# Fitting a nanobody to a high-potential iron-sulfur protein

A methionine projects from a helix of the target, the high-potential iron-sulfur protein of Gammaproteobacteria, amid loops bearing both hydrophobic and charged side chains. All structures and outcomes described here come from computation, not measurement.

Target sequence: MPTRRNFLKTTAGLALIPLVNLPVTARAAEKVTEDDPTAMAMKYHHDATAAPRADKSGTAAADQFCHNCQFYTAADEGWGGCALFQNRLVAAEGWCIGWVPKAG

Starting nanobody: QVQLVESGGGLAKPGGSLRLSCVATGTIFLIITMGWYRQAPGKDRELVAEITNDGITEYADSVKGRFTISRDDAKNAVYLQMSDLKSEDTAVYYCNILGIVVRNGQYHAGYYWGQGTRVTVSS

Numbering is sequential along each chain, without an antibody scheme. Initially, binder Ile32, Leu98 and Ala109 surround that methionine, Met42, while binder Phe29, Ile100 and Tyr107 meet target Phe71. Each mutant is built on, and compared with, the best design so far, called the template.

## L30I/A109T

What happens when L30I reshapes a CDR1 side chain and A109T enlarges one in CDR3?

Prediction: Predicted affinity falls, and the starting design remains the template. Binder position 30 loses its faint touch on target Val100. Thr109 keeps alanine's contact with target Met42 and adds Thr38, so the contacts do not readily explain the decline.

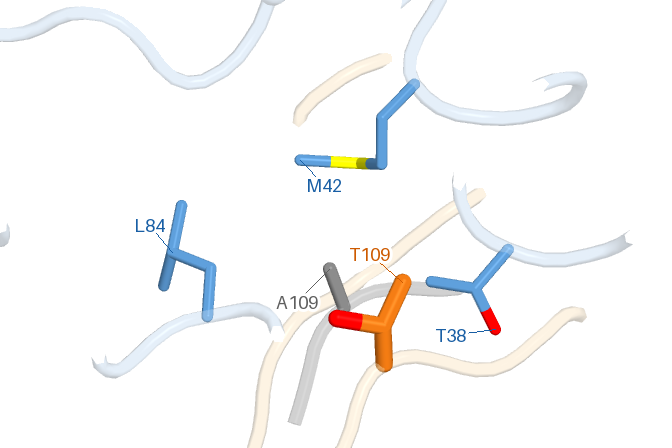
A109T beside target Thr38, Met42 and Leu84, with the old side chain gray, the new one orange and target residues blue. Only one of the repeated predictions is pictured each time, with dashes for its possible hydrogen bonds; some don't hold up in repeat predictions, and the text doesn't count them.

## I32L/H108E

How does the binder respond to I32L in CDR1 with H108E in CDR3?

Prediction: This mutant is a better predicted binder and becomes the template. Leu32 retains isoleucine's packing against target Met42 and Ile97 and also reaches Gly98, perhaps because it branches farther from the backbone. Binder position 108 merely brushes target Leu84 instead of Gln86. Elsewhere, binder Glu50 gains a salt bridge to target Lys43 and CDR2 adds packing, although binder Tyr107 loses a backbone hydrogen bond. Either mutation could be responsible.

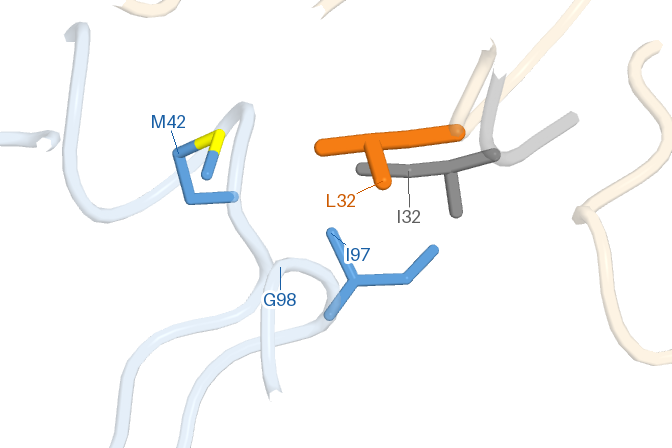
I32L beside target Met42, Ile97 and Gly98.

## N53I/Y107S

What follows from a hydrophobic N53I in CDR2 and a smaller Y107S in CDR3?

Prediction: The pair is computed to be strongly unfavorable and is dropped. In the template, Tyr107 hydrogen-bonds to target Gln70 and rests on Phe71, while binder Asn53 grazes target Lys56 and Ile97. The mutant cannot be placed reliably, so lost ring packing is only a possible cause.

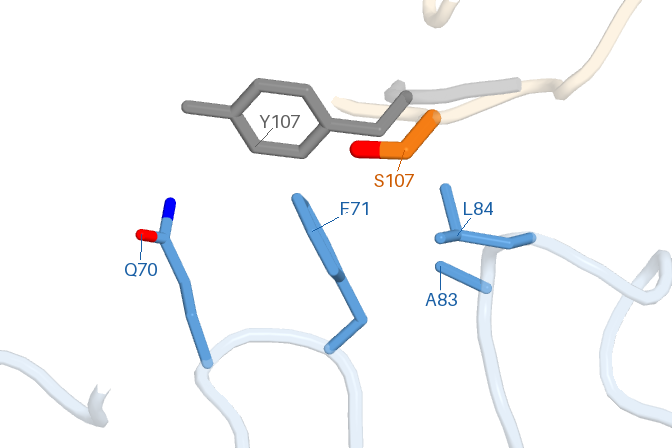
Y107S laid onto the template's pose, near target Gln70, Phe71, Ala83 and Leu84.

## F29I/L32Y/Y111W

What if F29I and L32Y relocate an aromatic ring within CDR1, while Y111W enlarges one in CDR3?

Prediction: Predicted affinity falls sharply, leaving the template unchanged. Binder Phe29 normally meets target Phe71, Leu32 sits against target Met42, Ile97 and Gly98, and binder Tyr111 covers target Ala41. No trustworthy pose emerges for the mutant, though tyrosine may be too bulky at position 32.

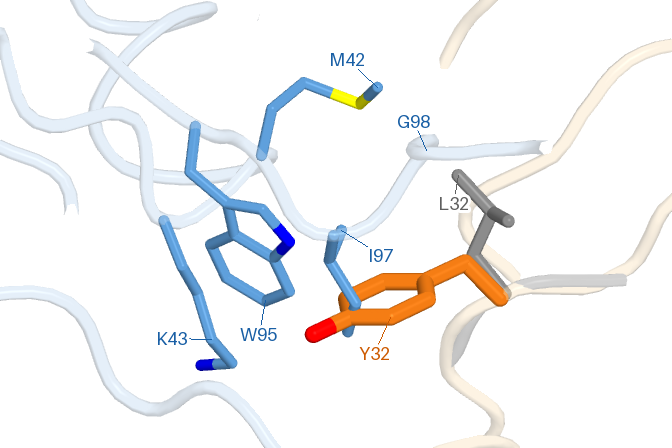
L32Y overlaid on the template's pose, among target Met42, Lys43, Trp95, Ile97 and Gly98.

## F29S/L98M/E108I

How do F29S in CDR1 and L98M/E108I in CDR3 fare?

Prediction: They are expected to reduce affinity greatly and are not kept. Binder Met98 preserves leucine's contacts with target Ala41 and Met42, and position 108 stays peripheral. However, binder Ser29 gives up target Phe71, and binder Ala109 leaves Met42. Thinner hydrophobic coverage is a plausible explanation.

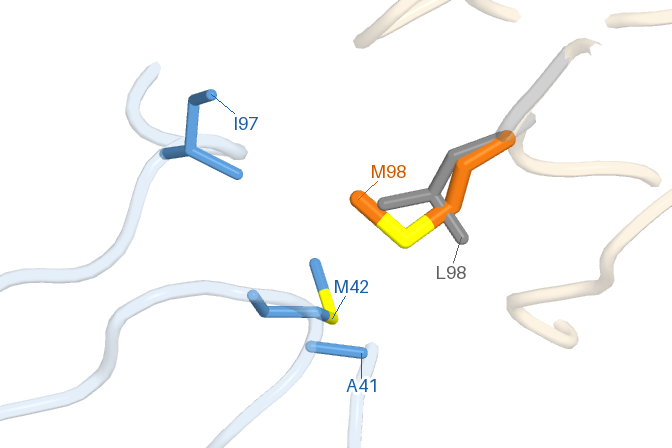
L98M near target Ala41, Met42 and Ile97, with the old binder laid onto the new pose.

## G99A/Y107P/A109P

What comes of restricting the CDR3 backbone with G99A/Y107P/A109P?

Prediction: Predicted affinity rises, and all three mutations enter the template. Binder Pro107 gives up tyrosine's hydrogen bond to target Gln70 but lies against Ala83 and Leu84 as well as Phe71. Binder Pro109 keeps target Met42 and Leu84, while position 99 still makes no lasting contact. A stiffer loop may suit this nonpolar patch, even though binder Ile100 slips off Phe71.

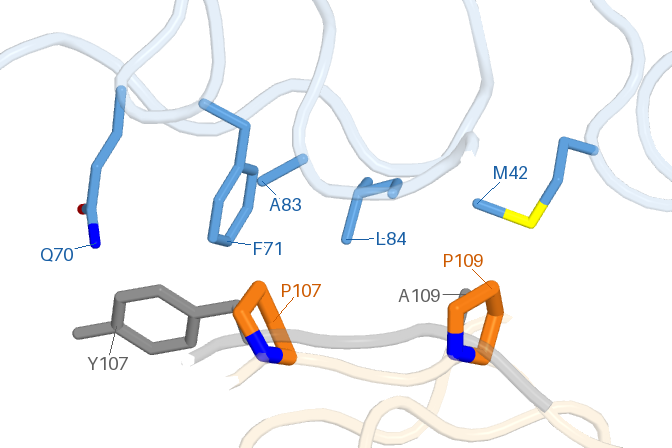
Y107P and A109P with target Met42, Gln70, Phe71, Ala83 and Leu84.

## T52Y/V102R

What is the effect of adding a ring to CDR2 through T52Y and a charge to CDR3 through V102R?

Prediction: The result is a much poorer predicted binder, so the template stands. Binder position 52 trades target Ile97 for Lys43, and the pose shifts. The salt bridges from binder Glu50 and Asp54 to target Lys43 and Lys56 disappear, which may account for the loss. Neither side chain at binder position 102 steadily touches the target.

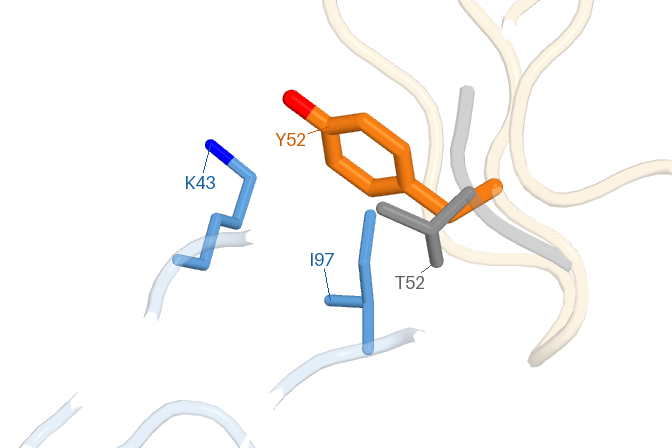
T52Y beside target Lys43 and Ile97.

## T52Y/N53D/D54N

What if T52Y comes with N53D/D54N, which moves a negative charge one place along CDR2?

Prediction: This combination is computed to be favorable and becomes the template. Binder Tyr52 keeps threonine's contact with target Ile97 and adds Lys43 and Pro52. Binder Asp53 takes over the salt bridge to target Lys56 from position 54, where asparagine now hydrogen-bonds to the backbone of target Pro52 while still lying against Ala54 and Lys56. The value of tyrosine here seems to depend on the accompanying mutations.

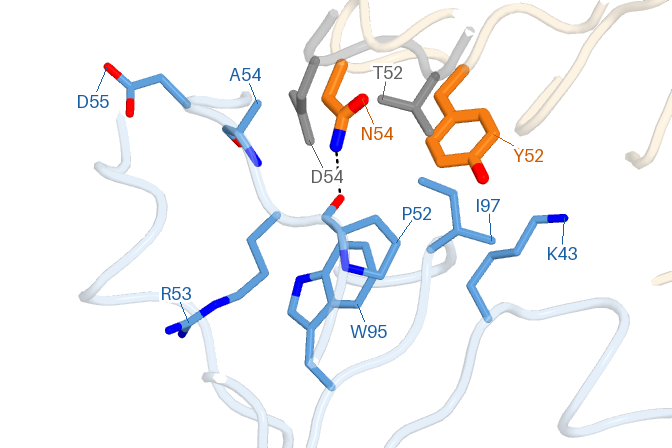
D54N and T52Y with target residues including Lys43, Pro52, Ala54 and Ile97.

## E50R/L98T/G105R

How does a CDR2 charge reversal, E50R, combine with L98T/G105R in CDR3?

Prediction: Predicted affinity falls steeply, and the mutant is discarded. Binder Arg50 puts a positive charge near target Lys43, replacing a salt bridge with likely repulsion. The smaller, polar Thr98 only skims target Met42, against which leucine packs, and binder position 105 remains uninvolved. Binder Tyr52 and Asn54 also lose their hold on target Pro52.

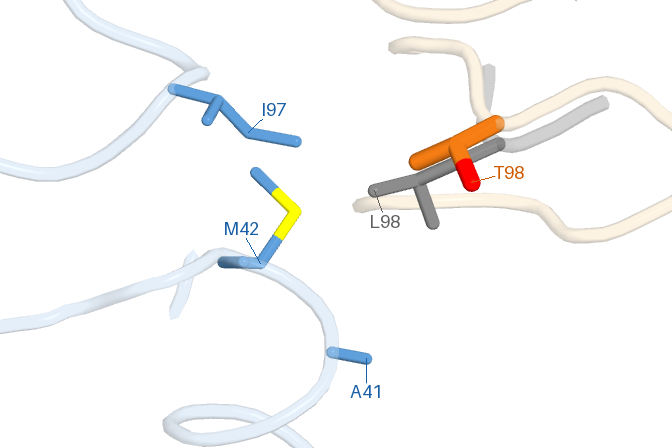
L98T near target Ala41, Met42 and Ile97.

## T33L/Y52H/G105L

What do T33L, Y52H and G105L, one in each CDR, do together?

Prediction: They make a far poorer predicted binder and are left behind. Binder Leu33 packs against target Lys43 and Ile97, where threonine hardly reaches Ile97. Binder His52, however, retains only Lys43, losing target Pro52 and Ile97, and position 105 still contributes no stable contact. The smaller ring may span this surface less well.

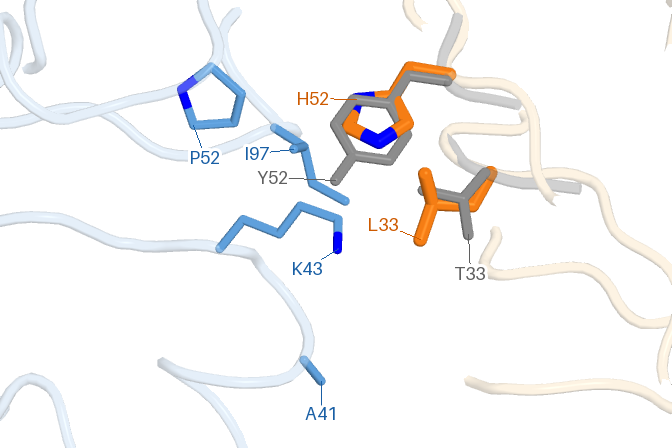
Y52H and T33L with target Ala41, Lys43, Pro52 and Ile97.

## N54K/P107T

Where do N54K in CDR2 and P107T in CDR3 lead?

Prediction: They are computed to be highly unfavorable, and the template is retained. The nanobody adopts a different pose. Its Lys54 leaves the loop around target Pro52 to pair with Asp36, close to the like-charged Arg88. Its Thr107 abandons the target's Phe71 patch for hydrogen bonds to Lys56 and the Ile97 backbone. These polar contacts apparently cannot replace the original fit.

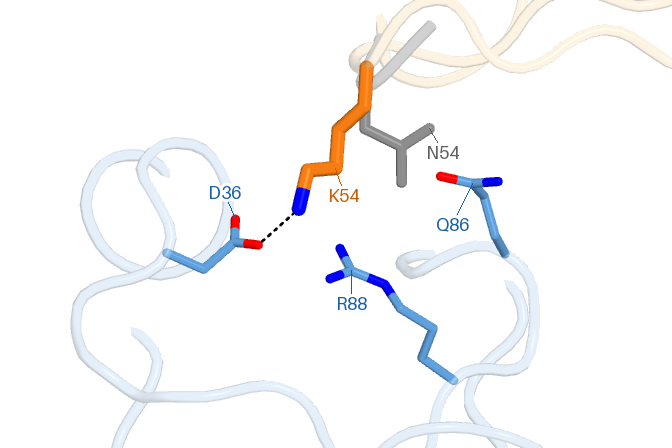
N54K near target Asp36, Gln86 and Arg88, with the old binder laid onto the new pose.

## L32Y/D53L

What happens when L32Y enlarges a CDR1 side chain and D53L removes a CDR2 charge?

Prediction: The pair is expected to reduce affinity severely and is set aside. No dependable pose is found. Leucine cannot reproduce binder Asp53's salt bridge to target Lys56, and tyrosine may crowd the site beside target Gly98. Both mutants containing L32Y fare badly, but neither isolates it.

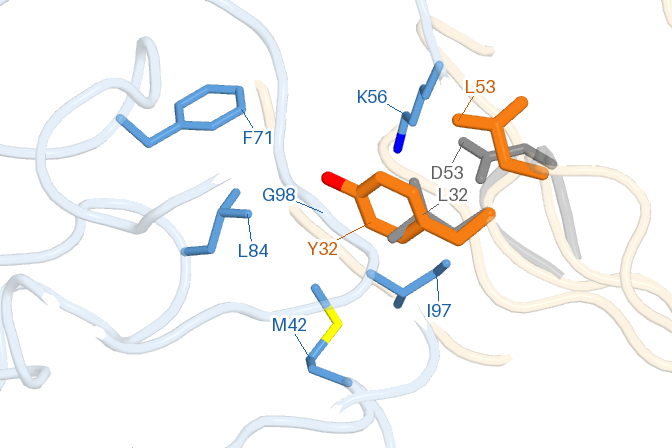
L32Y and D53L laid onto the template's pose, with target residues including Met42, Lys56, Ile97 and Gly98.

## L32I/N54D/N104G

How does restoring two starting residues with L32I/N54D play out alongside N104G in CDR3?

Prediction: Predicted affinity falls a long way, so the template holds. Binder Ile32 loses target Gly98, and binder Asp54 keeps only target Ala54, without the backbone hydrogen bond. Binder position 104 has no steady contact either way. The salt bridge from binder Glu50 also goes, as does packing on target Pro52. Aspartate at 54 pairs with Lys56 in an earlier template, so its new neighbor, binder Asp53, may matter.

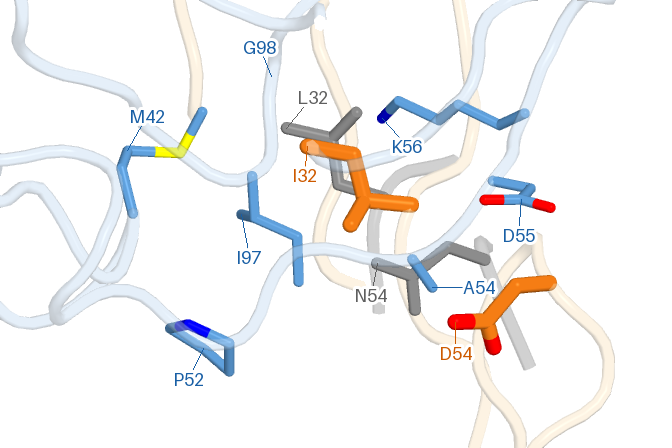
N54D and L32I with target residues including Met42, Pro52, Ala54, Lys56 and Gly98.

## D53K/I100T/Q106F

What results from D53K in CDR2 together with I100T/Q106F in CDR3?

Prediction: This is a much poorer predicted binder and is not carried forward. Its pose is uncertain, but binder Lys53 could repel target Lys56, the aspartate's former partner. Threonine also offers less nonpolar surface than binder Ile100, which in this template touches target Phe71 and Leu84. Binder Gln106 has no regular contact to lose.

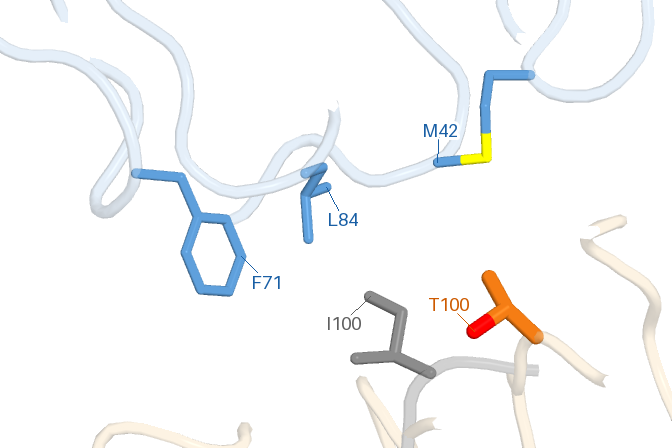
I100T beside target Met42, Phe71 and Leu84.

## I56V/G105M

What does trimming a CDR2 side chain with I56V do when paired with G105M in CDR3?

Prediction: The change is computed to be unfavorable, and the template stays. Binder Ile56 rests on target Pro52 and Ala54, whereas valine, one carbon shorter, scarcely reaches them. Binder position 105 forms no persistent contact before or after, so looser packing is the likelier cause, though replacing glycine could also alter CDR3.

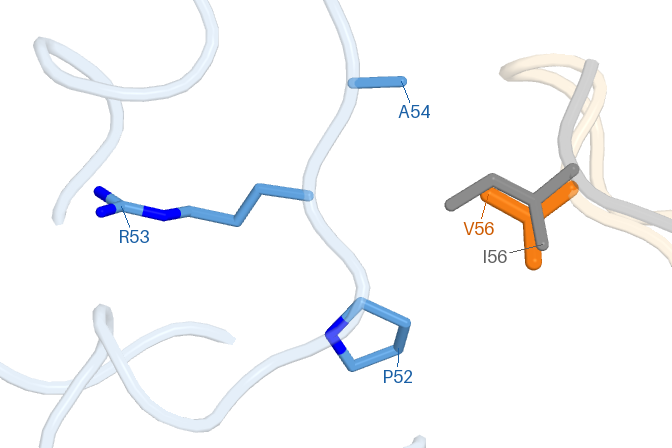
I56V near target Pro52, Arg53 and Ala54.

## E50Y/P107V/P109H

What if E50Y removes a CDR2 charge while P107V/P109H replaces the CDR3 prolines?

Prediction: These mutations are expected to reduce affinity substantially and are not adopted. Binder Tyr50 loses the salt bridge to target Lys43, and binder Val107 keeps target Phe71 but not Ala83 or Leu84. Binder His109 preserves proline's packing and adds a hydrogen bond to the Leu84 backbone, seemingly too little to compensate.

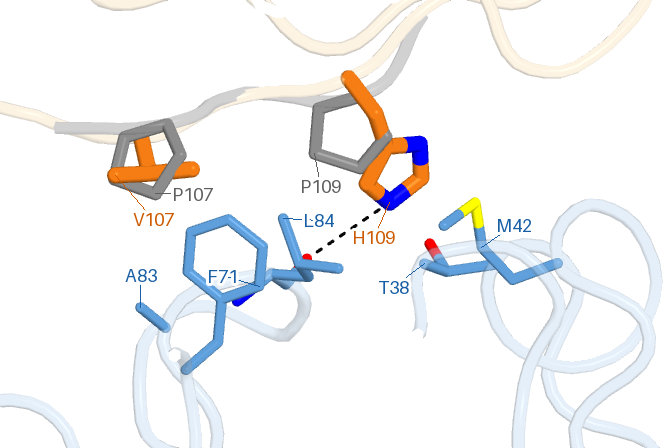
P107V and P109H with target Thr38, Met42, Phe71, Ala83 and Leu84.

## What this target wants

The best design is the template completed by T52Y/N53D/D54N, which also carries I32L/H108E and G99A/Y107P/A109P. It is a far better predicted binder than the starting nanobody, with a confidently modelled interface.

Final sequence: QVQLVESGGGLAKPGGSLRLSCVATGTIFLILTMGWYRQAPGKDRELVAEIYDNGITEYADSVKGRFTISRDDAKNAVYLQMSDLKSEDTAVYYCNILAIVVRNGQPEPGYYWGQGTRVTVSS

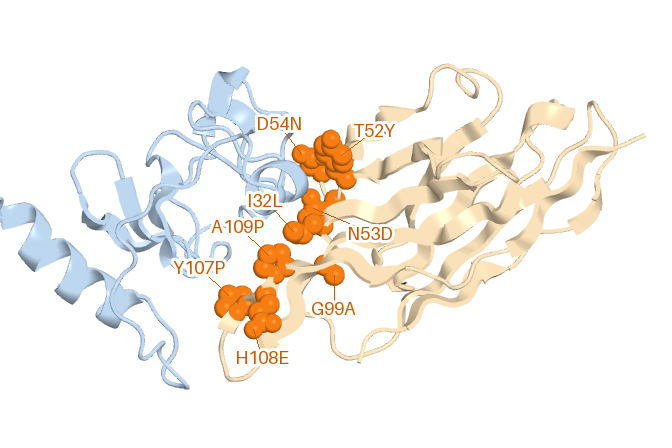
The final complex, with the target pale blue, the binder pale orange and side chains that differ from the start as orange spheres.

The predictions favor compact nonpolar side chains over the target's hydrophobic surface. Binder Leu32 fits target Met42, Ile97 and Gly98, while binder Leu98, Ile100, Pro107 and Pro109 together cover target Met42, Phe71, Ala83 and Leu84. Binder Tyr111 adds a ring against target Ala41.

In CDR2, they favor acidic Glu50 and Asp53 opposite target Lys43 and Lys56. Around target Pro52, the binder does best with aromatic Tyr52, hydrogen-bonding Asn54 and the full reach of Ile56.

They argue against positive charges at binder positions 50, 53 and 54, tyrosine at 32, and small polar residues at 29, 98, 100 and 107. Because every mutant combines mutations, these preferences are inferred from combinations and may depend on neighboring residues.